# Side-chain changes in a minibinder against an archaeal exosome protein

The target is an exosome protein, or possibly one domain of it, from Candidatus Thorarchaeota archaeon SMTZ1-83.

Target sequence: MFVDRIEARAHSRATEVVDRVQTAVLNLFPESAQESVEISIETTEGHRQTRIVVLSVVLQDRAACDSTLSFIAETLSEYEKLEIIRSLPLRLDDQCILFLRIDKQESFLGRMQLGKDPDVISVKIHLKQFPRCKLLDVETFLVERFQLDRGQI

Starting binder, 94 residues: DSEMEKVYKKFEKLMAKELTEDTLEDILYLFRKQTFNSPVSEEIFEKFTKLAKLVNAYKEKLEKGELSEKEKKELKKKARKIFKSIIEIEKEEQ

Co-folded model of the target and the binder:
Amino acid sequence: MFVDRIEARAHSRATEVVDRVQTAVLNLFPESAQESVEISIETTEGHRQTRIVVLSVVLQDRAACDSTLSFIAETLSEYEKLEIIRSLPLRLDDQCILFLRIDKQESFLGRMQLGKDPDVISVKIHLKQFPRCKLLDVETFLVERFQLDRGQI
Amino acid sequence: DSEMEKVYKKFEKLMAKELTEDTLEDILYLFRKQTFNSPVSEEIFEKFTKLAKLVNAYKEKLEKGELSEKEKKELKKKARKIFKSIIEIEKEEQ
């Protein structure tokens, strides 16, 4: 099992500086992976025709995706990694996409925390597994990659 | 109707269908969509986690051909109870 693709998306509100939101999203990735990240910026309208900028990034390089998962594992707290494992049925779909919400403001500051409010970076980690996605196999993979003790699960 | 009452209506429409692997996955998708795209309190998130674990356990039984019609009725009853508690928590938080 390995990481095939990582996607991240965040909104920049009219009161925010887009470059700061871009920094927040790029900070999810180690420096070695950032040059491989593909960035797109799109403007759309929210409720009541307010202007919203959507920043989307895609990483498809396999070595960079692997390094990024290791970086996430090193940067998240043990408590947060345990929370991901405990709530895995809510975060993992049958296509082996792992869904994470990361605090946008903390990410701008260089810290990685699971999001507790609406202002998040939406992260999709695409895992590759054959012949089909099994939740237990993903749990085993993540426990290993997160360097968690089995007794903590 | 509140946000969770709207989601509950969608959940009930899915529960009214024949419970197959696809139907149970559609139910799980509804829960993931709600908690991924919209913020919920930690208490509501814990209830959705419990609900997702329940549905996934029954989906695994169904994949193995080990889910009786009695067990399908039990799933519906248990899942409704948990989801109604989510609605109660939402009302208390407002």
């Amino acid at each position: 099992m390995f990481v095939d693709r990582i996607e991240a998306r965040a909104h920049s509100r009219a009161t925010e500086v887009v470059d700061r939101v871009q920094t927040a999203v790029l900070n999810l990735f180690p420096e070695s992976a950032q040059e491989s990240v593909e960035i797109s910026i799109e403007t759309t309208e929210g409720h009541r025709q307010t202007r919203i900028v959507v920043l989307s990034v895609v990483l498809q390089d396999r070595a960079a995706c692997d390094s990024t998962l290791s970086f996430i594992a090193e940067t998240l707290s043990e408590y947060e990694k345990l929370e991901i494992i405990r709530s895995l049925p809510l975060r993992l779909d049958d296509q082996c996409i792992l869904f994470l919400r990361i605090d946008k403001q903390e990410s701008f500051l260089g810290r990685m925390q699971l999001g507790k409010d609406p202002d998040v970076i939406s992260v999709k980690i695409h895992l590759k597994q054959f012949p089909r996605c099994k939740l237990l196999d993903v749990e085993t993979f993540l426990v290993e990659r997160f360097q968690l003790d089995r007794g903590q699960i | 109707d509140s946000e969770m009452e709207k989601v509950y209506k969608k959940f009930e429409k899915l529960m009214a269908k024949e419970l197959t692997e696809d139907t149970l996955e559609d139910i799980l998708y509804l829960f993931r969509k709600q908690t991924f795209n919209s913020p919920v309190s930690e208490e509501i998130f814990e209830k959705f986690t419990k609900l997702a674990k329940l549905v996934n356990a029954y989906k695994e039984k169904l994949e193995k051909g080990e889910l009786s019609e009695k067990e399908k009725k039990e799933l519906k009853k248990k899942a409704r109870k948990i989801f109604k508690s989510i609605i109660e928590i939402e009302k208390e938080e407002q």

The site on the target includes helical R86, S87, P89 and L90, strand residues F99 to R101, and neighboring loops. The binder faces it with helices 2 and 3 and their connecting loop. All structures and binding effects are computed, and none has been tested experimentally.

Each design changes the best binder so far, called the template, and is compared with it. Residues belong to the binder unless assigned to the target.

## R32Y and S38W

R32, in helix 2, hydrogen-bonds to the backbone of target P89 and L92, while loop residue S38 grazes target R101. From what the model says, the changes likely diminish binding greatly. No reliable pose emerges, perhaps because tyrosine cannot reproduce arginine's hydrogen bonds or tryptophan crowds the loop.

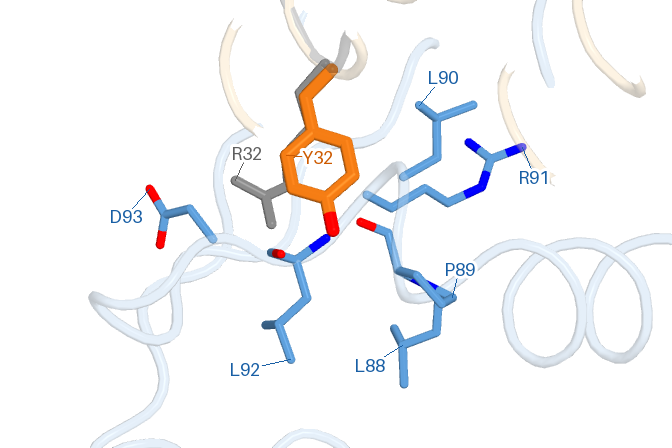
R32Y is overlaid on the template's pose near target P89, L90 and L92, with the old side chain gray, the new one orange and target residues blue. Here and below, any dashes link polar atoms that lie close in one sampled model; the text counts only contacts that most of the models share.

## E25K, F31D and A52G

In helix 2, E25 lies against like-charged target D94 and F31 brushes target L90. A52, in helix 3, packs against target P89 and L90. With these changes, the predicted verdict is severe impairment. The binder's placement is uncertain; aspartate and glycine may weaken both its helices and its nonpolar packing.

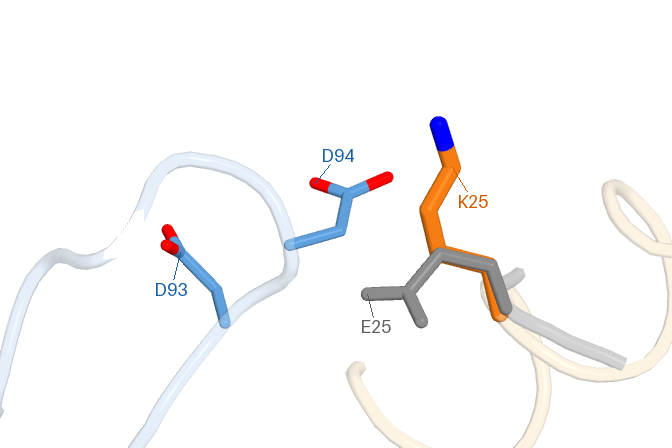
E25K is overlaid on the template's pose beside target D93 and D94.

## E25D, F36I and F45K

E25 adjoins target D94, F36 in helix 2 covers target F99 to R101, and F45 in helix 3 contacts target S87 and L90. The modeled combination appears to impair binding greatly. No dependable complex forms, plausibly because two aromatic packing surfaces are lost.

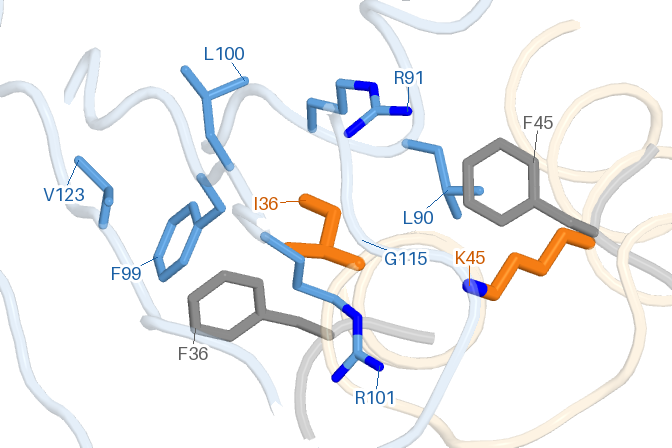
F36I and F45K are overlaid on the template's pose near target L90, F99 and R101.

## E25R and F31M

E25 faces target D94, and F31 lies at the edge of target L90. The model suggests that this pair diminishes binding. R25 gains a salt bridge to target D94 and M31 still grazes target L90, so the contacts do not explain the decline.

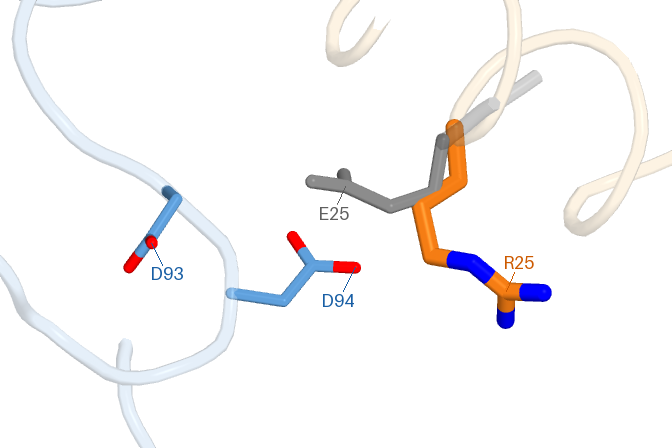
E25R is shown with target D93 and D94.

## E21F, P39K and A52V

E21, in helix 2, has no persistent target contact. Loop residue P39 rests on target P118, and A52 on target P89 and L90. If these changes are introduced, the expected result is much weaker binding. The pose is unresolved; lysine may loosen the loop, or valine may crowd the interface.

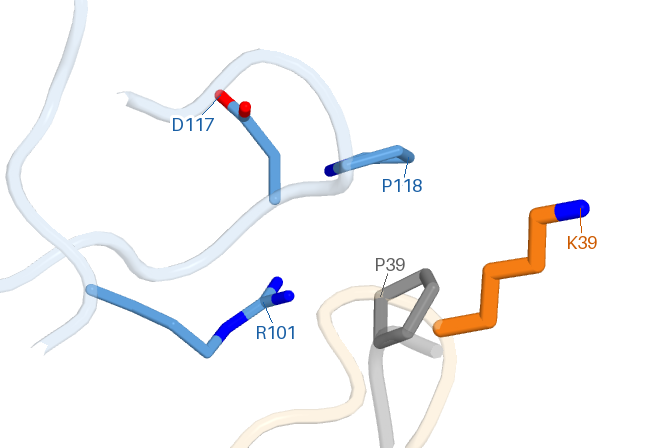
P39K is overlaid on the template's pose near target R101 and P118.

## K33E, E42D and K53V

K33, in helix 2, makes no steady target contact. In helix 3, E42 skims target Y79 and K53 hydrogen-bonds to the backbone of target R86. As modeled, the set appears to enhance binding, and it becomes the template.

V53 packs against target P89, D42 grazes target K116, and E33 remains uninvolved. Valine plausibly suits the nonpolar proline ring, although its contribution is not isolated.

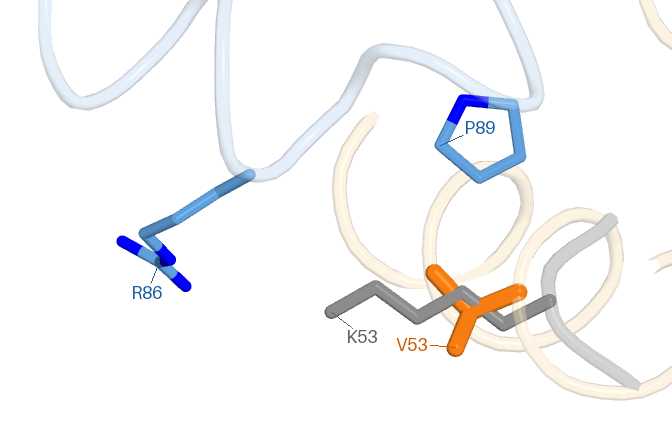
K53V is shown with target R86 and P89.

## E25K and T49A

E25 still abuts target D94, and T49 in helix 3 packs against target S87. According to the model, the pair likely enhances binding, and both changes carry forward.

K25 forms a salt bridge with target D94, A49 lightly touches target S87 and L90, and R32 gains packing against target F99. Relief of charge repulsion may help, as may the smaller, helix-favoring alanine. The earlier loss with E25K therefore probably reflects its companions.

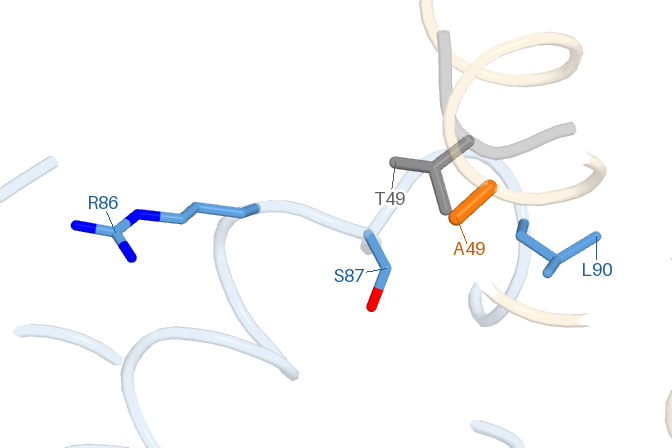
T49A is shown with target R86, S87 and L90.

## M15L and E46Q

Neither M15, in helix 1, nor E46, in helix 3, holds a steady target contact in this template. The predicted verdict for these changes is improvement, and both are kept.

L15 stays off the interface, Q46 hydrogen-bonds to target E83, and D42 gains a salt bridge to target K116 while nearing target E83. A neutral amide probably suits this acidic neighborhood better than another carboxylate.

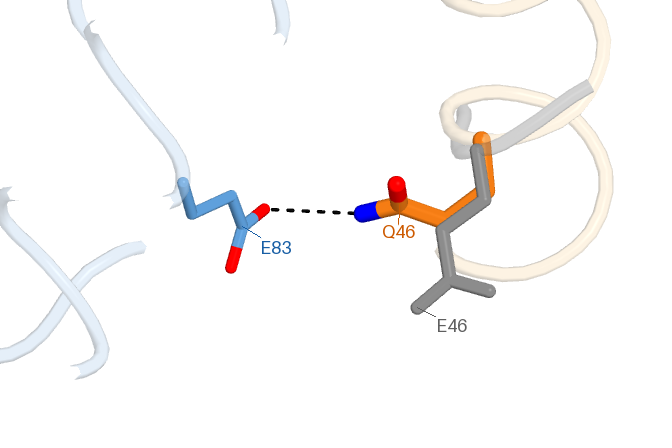
E46Q is shown with target E83.

## K25E and F36A

K25 now only brushes target D94, while F36 contacts target R91, F99, L100 and R101. The modeled pair appears to impair binding.

E25 restores the like-charge pairing. A36 retains target F99 and gains a backbone hydrogen bond to target S122, but loses the ring's other packing. R32 also loses its contact with target F99 and its bond to target L90. Repulsion and reduced packing may both contribute.

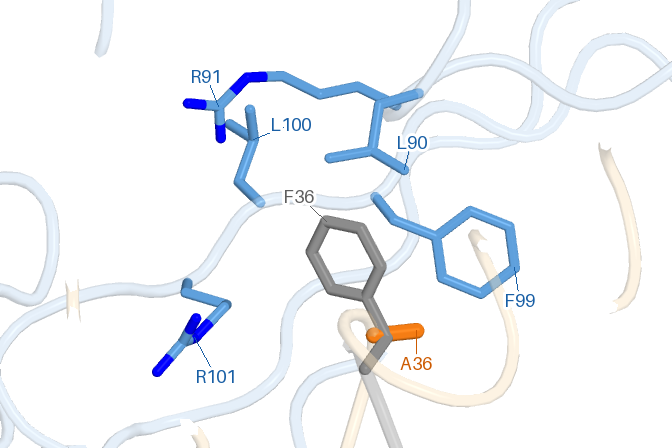
F36A is shown with target L90, R91 and F99 to R101.

## V40W, D42E and V53D

The backbone of loop residue V40 hydrogen-bonds to target R101, D42 pairs with target K116, and V53 contacts target P89. The model indicates that these changes likely diminish binding sharply. No credible pose remains. Tryptophan may distort the loop, and aspartate is a poor partner for a proline ring.

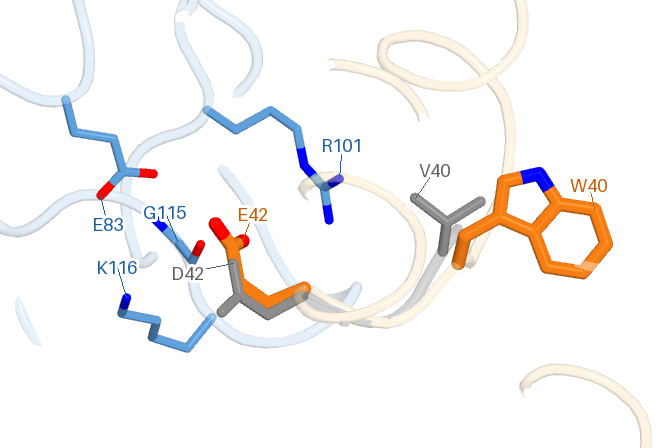
D42E and V40W are overlaid on the template's pose near target E83, R101 and K116.

## L28I and A52I

L28, in helix 2, grazes target P89, and A52 sits against target P89 and L90. With both isoleucines introduced, the computed verdict is severe impairment. The model cannot place the binder reliably, possibly because the branched side chains do not fit around the proline.

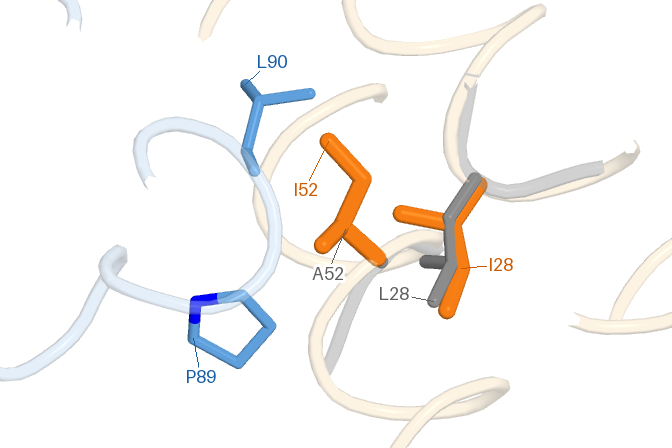
A52I and L28I are overlaid on the template's pose beside target P89 and L90.

## R32V and A52G

R32 hydrogen-bonds to the backbone of target P89, L90 and L92, and A52 packs against target P89 and L90. In the model, this pair appears to impair binding greatly.

V32 contacts target L90 and F99 without those bonds, and G52 scarcely reaches target P89. F36 shifts from target R91, L100 and R101 toward target S122 and V123, suggesting that the trimmed side chains let the binder slide.

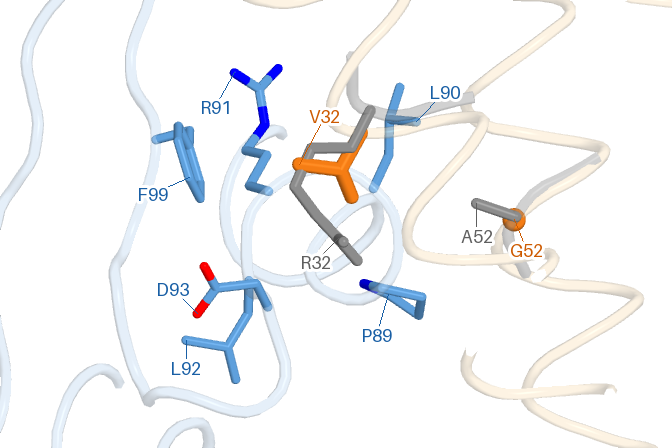
R32V and A52G are shown with target P89, L90, L92 and F99.

## D1M, Y29K and S41P

Terminal D1, Y29 in helix 2 and loop residue S41 all lack steady target contacts. From what the model says, these changes likely enhance binding, and they enter the template.

M1 and K29 remain uninvolved, while P41 skims target K116 and P118. F36 gains contact with target L90, and D42 adds a backbone-to-backbone hydrogen bond with target K116. Proline may stiffen the loop in a useful shape, though the three effects cannot be separated.

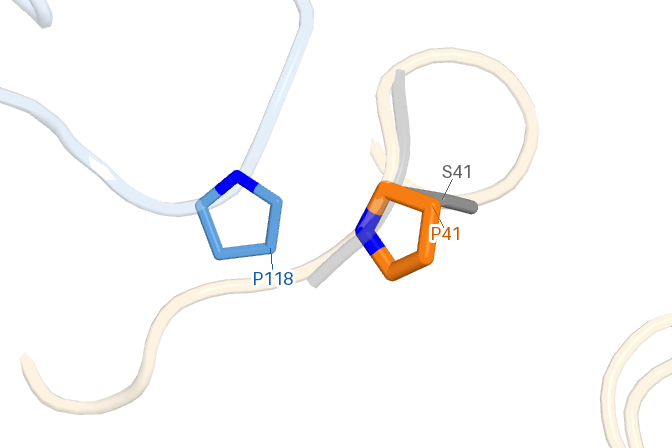
S41P is shown with target P118.

## D42E and A52Y

D42 holds target K116 through both side chain and backbone, and A52 contacts target P89 and L90. If both are enlarged, the prediction is severe impairment. No trustworthy pose results. Tyrosine probably exceeds the available space, and the longer glutamate may disturb the salt bridge.

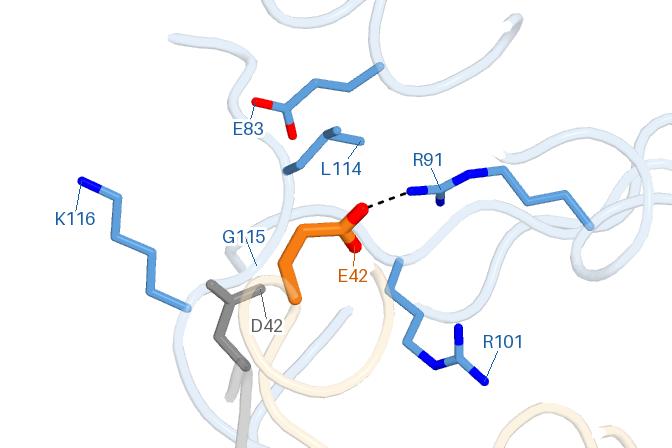
D42E is shown with target E83, R101 and K116.

## F36R, V40A and Q46E

F36 spans target L90, R91 and F99 to R101, the V40 backbone bonds to target R101, and Q46 bonds to target E83. The modeled set appears to weaken binding greatly.

R36 gains a salt bridge to target D93 and a hydrogen bond to the target L90 backbone, but packs only against target F99. A40 keeps the backbone bond, E46 loses its partner, and D42 loses its backbone bond to target K116. The new polar contacts apparently cannot offset these losses.

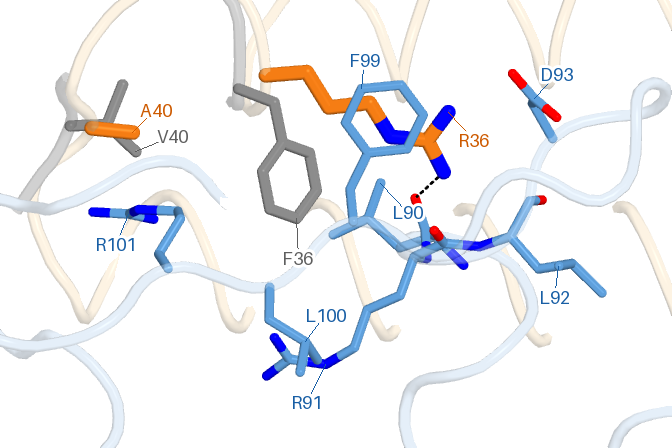
F36R and V40A are shown with target L90, D93, F99 and R101.

## R32Y, P41E and V53T

R32 bonds to three target backbone positions, P41 borders target K116 and P118, and V53 rests on target P89. The model suggests that these changes diminish binding substantially.

Y32 packs broadly but trades arginine's bonds for one to the target I97 backbone. E41 contacts target P118, T53 only grazes target R86 and P89, and F36 leaves target L90, R91 and L100. Losing the arginine may again displace helix 2.

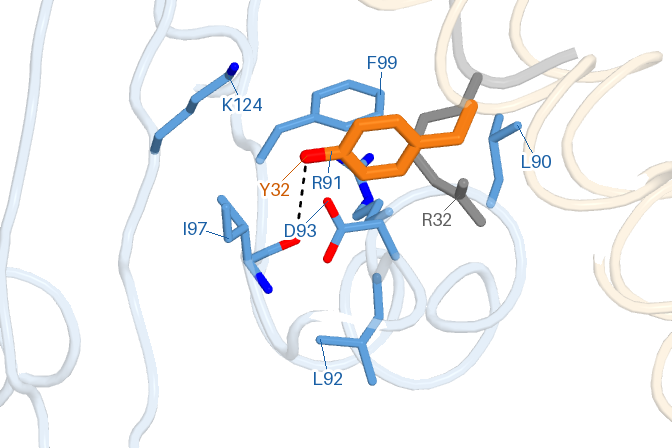
R32Y is shown with target L92, D93, I97 and F99.

## V40L and V53R

V40 bonds through its backbone to target R101, and V53 packs against target P89. With this pair introduced, the predicted verdict is a large impairment.

L40 loses that bond and merely brushes target K116. R53 leaves the proline to pack against target R86 and bond to its backbone. Both R32 and F36 lose contacts, so new polar interactions, including a salt bridge from E21 to target R132, seem insufficient compensation.

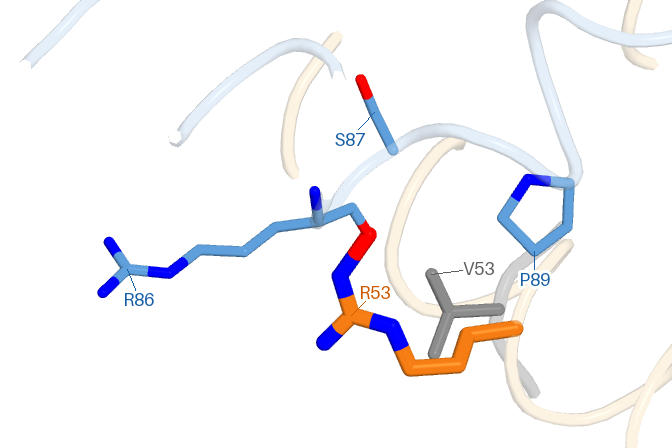
V53R is shown with target R86, S87 and P89.

## P39K, D42H and F48L

P39 contacts target P118, D42 pairs with target K116, and F48 in helix 3 packs against target L90. As modeled, the combination appears to impair binding severely. The pose is indeterminate, perhaps because loop rigidity, a negative charge and an aromatic contact disappear together.

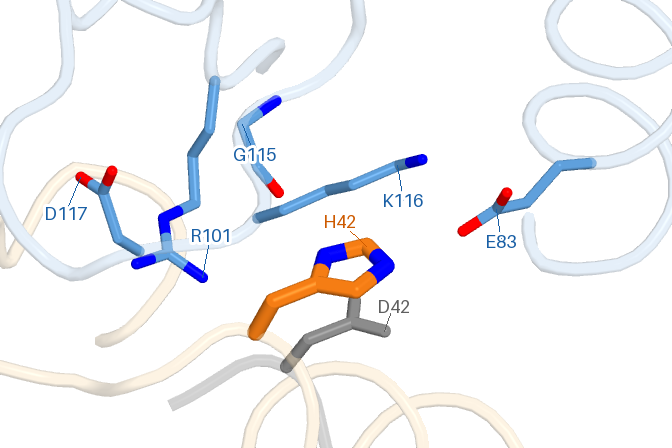
D42H is shown with target E83, R101 and K116.

## Final design and target preferences

The best design is the template completed by D1M, Y29K and S41P, which also carries M15L, E25K, K33E, E42D, E46Q, T49A and K53V. It has a confidently modeled interface and is predicted to bind far better than the starting binder.

Final sequence: MSEMEKVYKKFEKLLAKELTEDTLKDILKLFREQTFNSPVPDEIFQKFAKLAVLVNAYKEKLEKGELSEKEKKELKKKARKIFKSIIEIEKEEQ

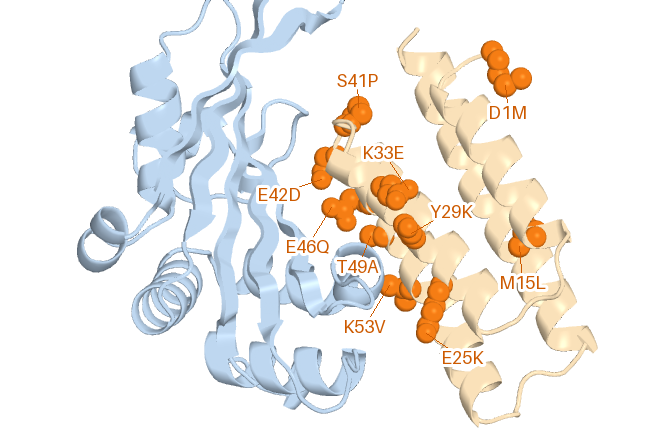
The final complex shows the target in pale blue, the binder in pale orange and side chains that differ from the start as orange spheres.

Because every design combines changes, preferences at single positions are inferences. The predictions favor nonpolar coverage of target P89 and L90, with aromatic F45 and F48, small A52 and compact V53. In helix 2, they favor arginine at 32 to hydrogen-bond to the target backbone and phenylalanine at 36 to span target L90, R91 and F99 to R101.

Around the loop, they favor P39 against target P118, the V40 backbone bonded to target R101, and proline at 41. A short acid at 42 pairs with target K116, and a neutral amide at 46 suits target E83. Lysine at 25 is a more tentative preference, since its salt bridge to target D94 does not persist and it ends near like-charged target R132.

The predictions discourage replacing R32 or F36, enlarging or removing the methyl group of A52, adding bulk at 40, and trading central nonpolar packing for extra polar contacts.